Walk-through: a nanobody designed against an NTPase

The target is an NTPase from Saprospiraceae bacterium, possibly one domain of the full protein.

Target sequence: MAIYVLTGEIGSGKTTALFNEIKGQINIGGFLSPVKNQIRQFYFIRNGLYMPMEQLGEHYNTDLVVGKYIFDSKAFNLAKVQFALDWDSSLDLLVLDEFGPLEFKNQGLLPELNPYLKAAQENTKQNMLIVVRNTLMESFAKLYAVNQIIYKEDVSDFFRKVLG

Starting nanobody, numbered sequentially from its first residue: QVQLVETGGGLVQAGGSLRLSCAASGNVPSFNYEGWYRQAPGKQRELVAAIFKDGSEIYADSVQGRFTISRDNAKNAVYLQMNSLTPEDTAVYFCNALLFHSDNPLDSSIYWGQGTQVTVSS

Structures and verdicts alike are computed, not measured at the bench, so whether any of these designs really binds is unknown.

Trial 1. The first swap on the working design, meaning the best design so far, is proline 105 to threonine. Pro105 sits in the binder's CDR3 and rests against the target's Pro115. The calculation neither favors nor disfavors the swap, so proline stays. Thr105 only grazes Pro115. Elsewhere, the binder's Phe100 gains Glu112, while Tyr33 loses Leu78 and Tyr37 loses its hydrogen bond to Gln82. These small gains and losses may roughly cancel.

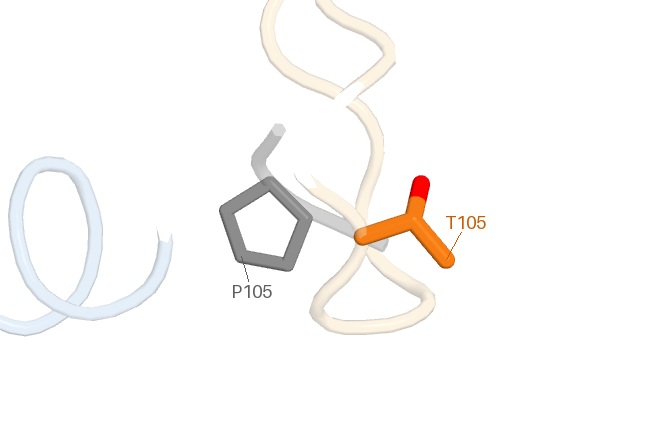
Proline 105 to threonine, old side chain gray and new one orange, with the old binder laid onto the new pose and no target residue (blue where drawn) close enough to show. Only one of the repeated predictions is pictured each time, with dashes for its possible hydrogen bonds; the discussion ignores those that don't recur across predictions.

Trial 2. Two swaps come together: tyrosine 33 to proline in CDR1, and serine 108 to threonine in CDR3. Tyr33 lies against Leu78 and Val81, on a helix of the target, and Ser108 hydrogen-bonds to the target's Tyr116. The pair is strongly disfavored by the calculation, and the working design is unchanged. The model no longer settles on a reliable pose, so there are no new contacts to read. Proline lacks tyrosine's aromatic ring, which may matter here, but the pairing hides each swap's share.

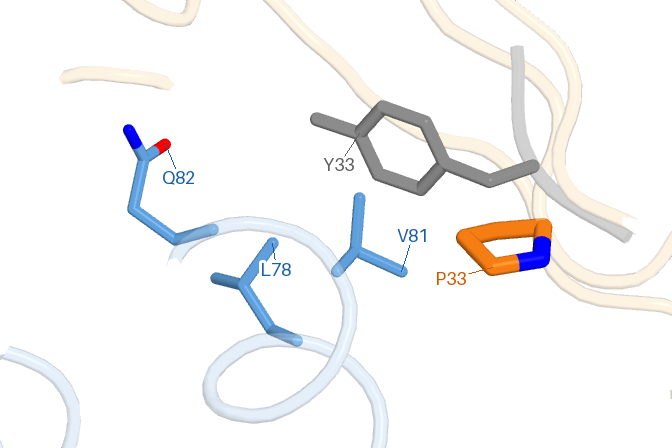
Tyrosine 33 to proline, near the target's Leu78, Val81 and Gln82.

Trial 3. Isoleucine 110 to tyrosine, late in CDR3. Ile110 sits against the target's Leu85 and Asp88. The calculation disfavors this one, and isoleucine is kept. Tyr110 actually touches more: it keeps both neighbors, adds Ala84 and hydrogen-bonds to that residue's backbone. Around it, though, Phe100 loses Val81, Leu106 loses Ala119 and Ser108 loses its hydrogen bond to Tyr116. Perhaps the bulkier side chain disturbs the rest of the loop.

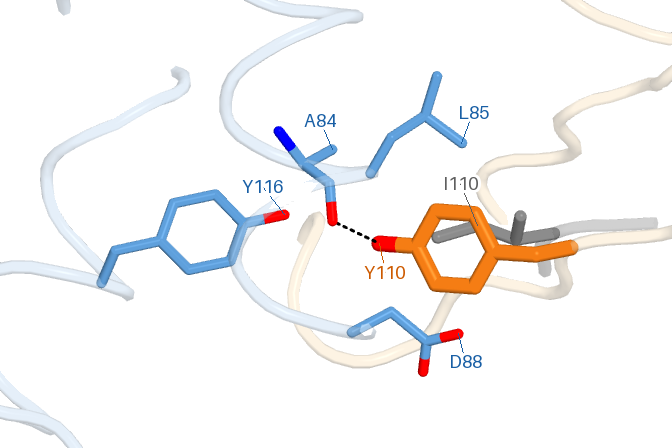
Isoleucine 110 to tyrosine, near the target's Ala84, Leu85, Asp88 and Tyr116.

Trial 4. Tyrosine 33 to leucine, a single swap in CDR1 at the residue that covers Leu78 and Val81. It is strongly disfavored by the calculation, so Tyr33 remains. Again no dependable pose emerges. Leucine is as greasy as this patch would seem to ask for, but it is smaller and has no ring, which suggests that oiliness alone does not replace the tyrosine.

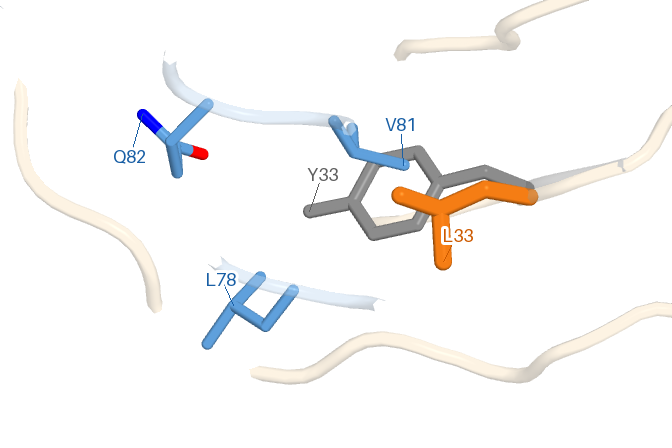
Tyrosine 33 to leucine, laid onto the earlier design's pose, near the target's Leu78, Val81 and Gln82.

Trial 5. Phenylalanine 52 to serine in CDR2 is joined by leucine 98 to tyrosine in CDR3. Phe52 covers the target's Asn77 and Leu78, and Leu98 touches Leu85. The calculation comes down strongly against the pair, and neither swap is carried forward. The predicted pose is lost. Serine is small and polar where phenylalanine offered a broad greasy surface, a plausible part of the loss, though Tyr98 could equally be involved.

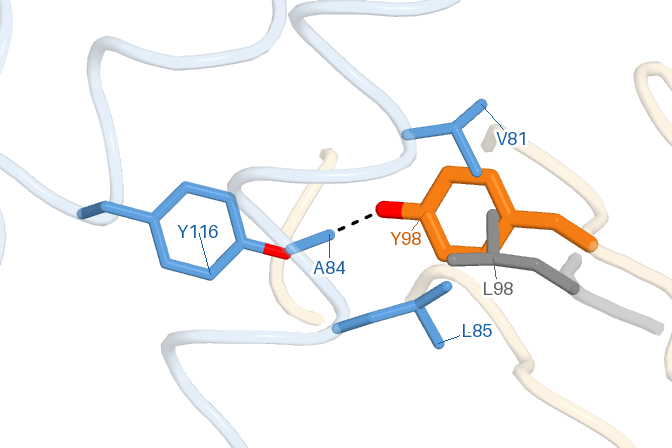
Leucine 98 to tyrosine, near the target's Val81, Ala84, Leu85 and Tyr116.

Trial 6. Phenylalanine 52 to arginine arrives with serine 108 to methionine. As before, Phe52 lies on Asn77 and Leu78, while Ser108 hydrogen-bonds to Tyr116. Strongly disfavored by the calculation, the pair is dropped. Once more the model finds no trustworthy pose. Arginine brings a positive charge to a spot close to the target's Lys74, where like charges would repel, but the methionine may share the blame.

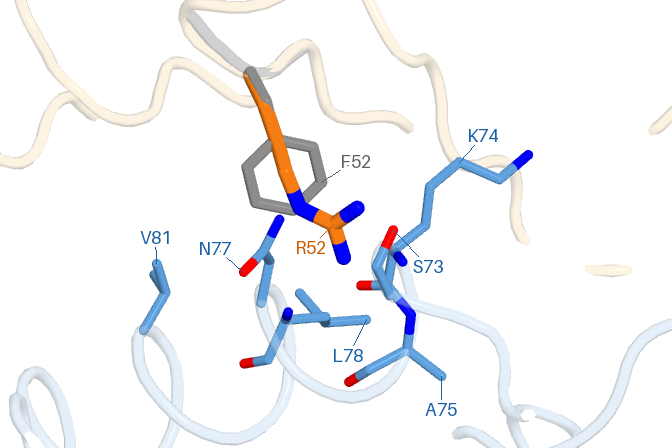
Phenylalanine 52 to arginine, laid onto the earlier design's pose, near the target's Ser73, Lys74, Ala75, Asn77, Leu78 and Val81.

Trial 7. Aspartate 107 to glutamine, in CDR3. Asp107 has no lasting contact with the target. This swap is favored by the calculation, and Gln107 joins the working design. The new side chain makes no lasting contact either, so the contacts do not explain the gain. What does change is plain: a negative charge is gone and the side chain is longer.

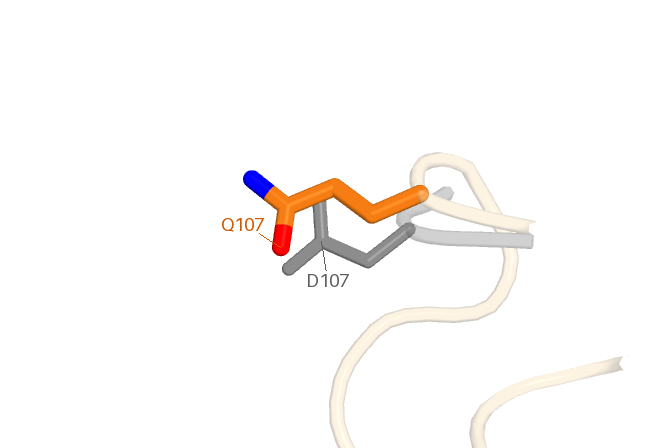
Aspartate 107 to glutamine, with no target residue close enough to be drawn.

Trial 8. Tyrosine 33 to lysine. The tyrosine still rests on Leu78 and Val81. The verdict is strongly disfavored, and Tyr33 stays in place. The predicted pose dissolves. Lysine is long enough to reach, but it carries a charge and no ring, a poor match for two greasy target residues.

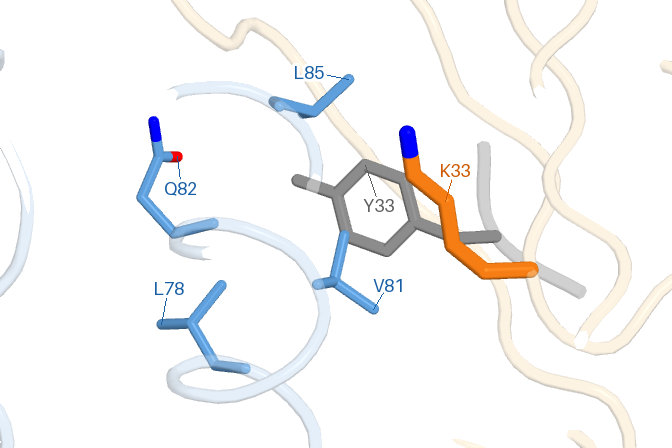
Tyrosine 33 to lysine, near the target's Leu78, Val81, Gln82 and Leu85.

Trial 9. Proline 105 to asparagine, at the CDR3 residue that leans on the target's Pro115. The calculation favors it, and Asn105 is carried forward beside Gln107. Asn105 itself hardly meets Pro115. Elsewhere, Gln44 now touches Ile26 and hydrogen-bonds to its backbone, and Leu98 reaches Val81. In exchange, Tyr33 and Leu47 each lose Leu78, and Tyr37 loses its hydrogen bond to Gln82. With gains and losses so mixed, the contacts give no clear reason for the improvement.

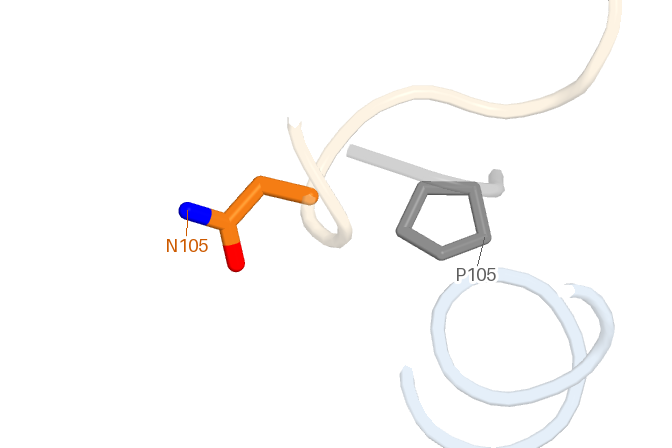
Proline 105 to asparagine, with the old binder laid onto the new pose and no target residue close enough to be drawn.

Trial 10. Isoleucine 58 to methionine in CDR2 is paired with asparagine 104 to tryptophan in CDR3. Ile58 nestles against Met51, Lys74 and Leu78, and Asn104 against Pro111. Together they are disfavored by the calculation, and both original residues stay. Met58 keeps Met51 and Leu78 but lets go of Lys74; Trp104 still meets Pro111. The lost lysine contact may contribute, but the tryptophan cannot be ruled out.

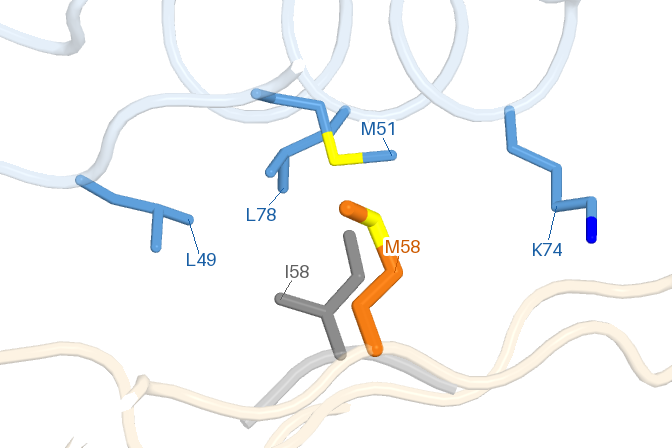
Isoleucine 58 to methionine, near the target's Leu49, Met51, Lys74 and Leu78.

Trial 11. Isoleucine 110 to tyrosine returns, now in a working design that carries Gln107 and Asn105. Ile110 still touches Leu85 and Asp88. This time the swap is strongly disfavored by the calculation, and isoleucine stays. No reliable pose survives. The larger, more polar tyrosine again seems a poor fit in the space isoleucine fills.

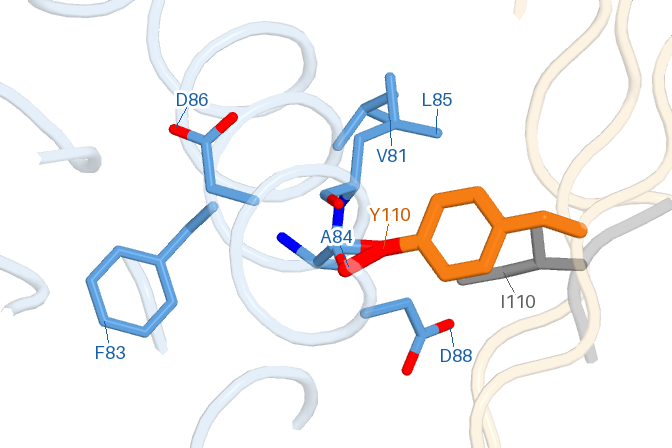
Isoleucine 110 to tyrosine in the updated design, near the target's Val81, Phe83, Ala84, Leu85, Asp86 and Asp88.

Trial 12. Glutamine 107 to asparagine, which shortens the side chain but keeps its amide. In the current pose Gln107 lies against the target's Trp87 and Tyr116. The calculation strongly disfavors the change, and glutamine is retained. Asn107 holds neither residue. Gln44 also loses Ile26 and Asn104 loses Pro111, while Leu47 gains Leu78 and Phe100 gains Tyr116. The shorter side chain probably cannot reach as glutamine does.

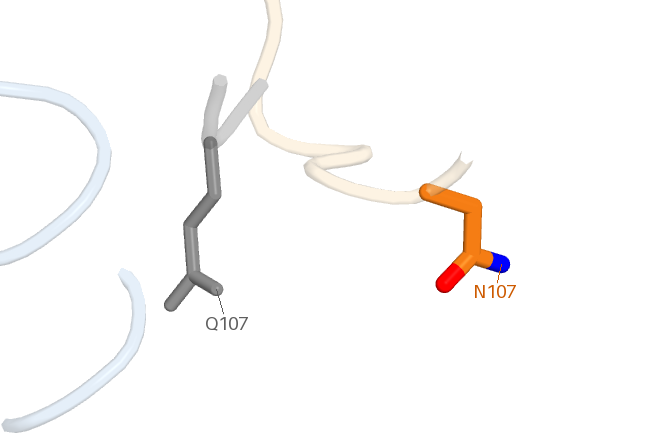
Glutamine 107 to asparagine, with the old binder laid onto the new pose and no target residue close enough to be drawn.

Trial 13. Phenylalanine 100 to serine and glutamine 107 to valine, both in CDR3. Phe100 covers Lys80, Val81 and Glu112; Gln107 touches Trp87 and Tyr116. The pair is strongly disfavored by the calculation and goes no further. Ser100 hydrogen-bonds to Asn77, Lys80 and Glu112, Val107 finds no lasting partner, and the whole pose shifts. The new hydrogen bonds apparently do not make up for the lost aromatic surface and amide, though the two effects cannot be separated.

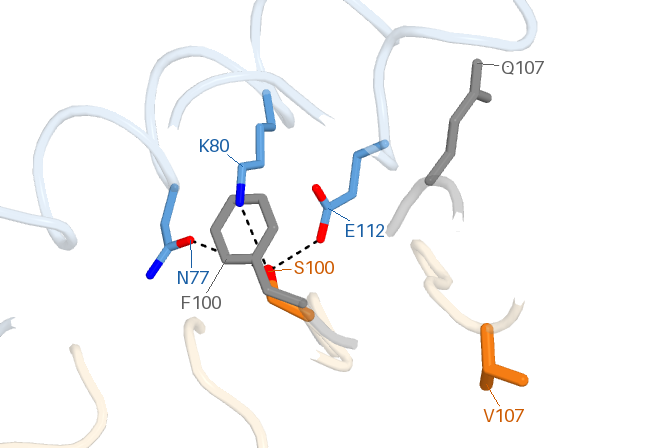
Phenylalanine 100 to serine and glutamine 107 to valine, with the old binder laid onto the new pose, near the target's Asn77, Lys80 and Glu112.

Trial 14. Leucine 106 to isoleucine comes with serine 108 to arginine. Leu106 makes only slight contact with Pro115, whereas Ser108 hydrogen-bonds to Tyr116, including through its own backbone. The calculation disfavors the pair, and the working design stands. Ile106 gains Trp87, Pro115 and Tyr116, yet Arg108 makes no lasting contact and Gln107 loses Tyr116. Bulky, charged arginine may be unable to take serine's place, though the partner swap leaves this open.

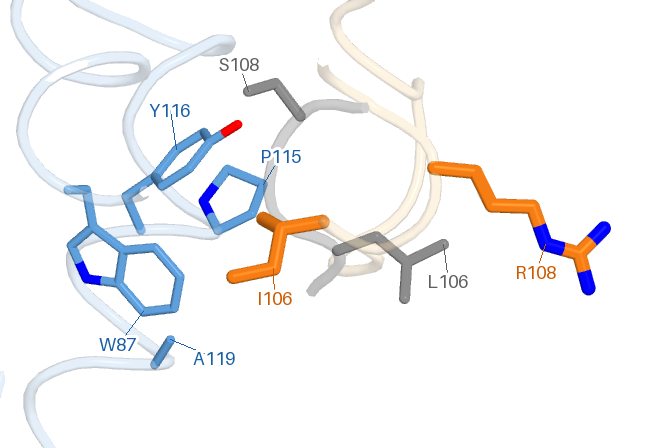
Leucine 106 to isoleucine and serine 108 to arginine, with the old binder laid onto the new pose, near the target's Trp87, Pro115, Tyr116 and Ala119.

Trial 15. Serine 56 to aspartate in CDR2 is combined with phenylalanine 100 to tryptophan in CDR3. Ser56 touches Lys74; Phe100 covers Lys80, Val81 and Glu112. The calculation favors the pair, and both swaps enter the working design. Asp56 stays on Lys74, and Trp100 keeps its three neighbors and adds Ala84. Tyr37 regains its hydrogen bond to Gln82, Gln44 gains one to Arg46, and Asn96 meets Leu85, which Leu98 gives up. Tryptophan's larger aromatic surface and aspartate's charge opposite lysine could each help; neither was tried alone.

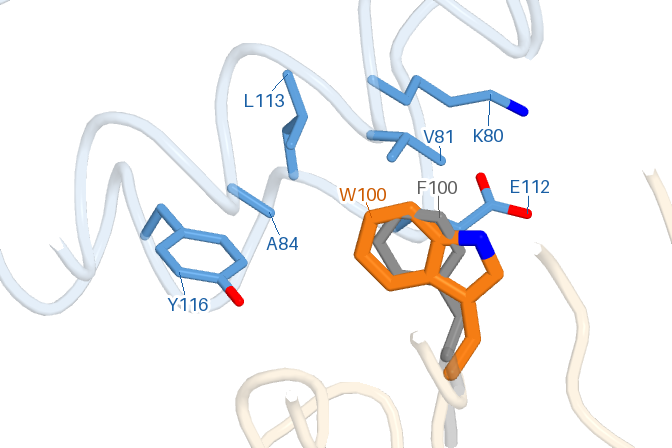
Phenylalanine 100 to tryptophan, near the target's Lys80, Val81, Ala84, Glu112, Leu113 and Tyr116.

The last working design is the overall best, and the calculation strongly favors it over the start. It carries Asp56, Trp100, Asn105 and Gln107.

Final nanobody: QVQLVETGGGLVQAGGSLRLSCAASGNVPSFNYEGWYRQAPGKQRELVAAIFKDGDEIYADSVQGRFTISRDNAKNAVYLQMNSLTPEDTAVYFCNALLWHSDNNLQSSIYWGQGTQVTVSS

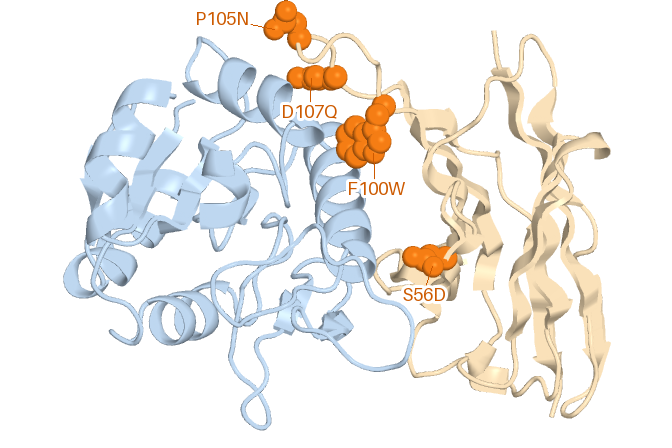
The whole final complex, target pale blue and binder pale orange, with the side chains that differ from the start shown as orange spheres.

What this target wants from a binder, as far as the predictions go, is a greasy, well-fitted surface along the helix that carries Leu78, Val81, Ala84 and Leu85. At position 33 they favor tyrosine: proline, leucine and lysine all fared much worse, although the proline came with a partner. At 110 they favor isoleucine over tyrosine in both designs where that was tried. At 100 they favor a large aromatic residue, with tryptophan ahead of phenylalanine and serine behind, though each change there had a companion. Phenylalanine 52 and isoleucine 58 also look worth keeping, with the same caution.

Around Trp87 and Tyr116, the predictions favor glutamine at 107, long and uncharged; aspartate and asparagine are too short, it seems, and valine, tried only in a pair, lacks the amide. Serine at 108 keeps its hydrogen bonds to Tyr116, and every larger replacement came in a disfavored pair. Asparagine at 105 is favored for reasons the contacts do not show. Near Lys74, an acidic residue at 56 is a reasonable choice, not a proven one.

The predictions advise against charge or lost aromatic surface over Leu78 and Val81, extra bulk at 110, and a shortened side chain at 107. They also suggest that counting contacts is not enough: tyrosine 110 first gained some and still did worse.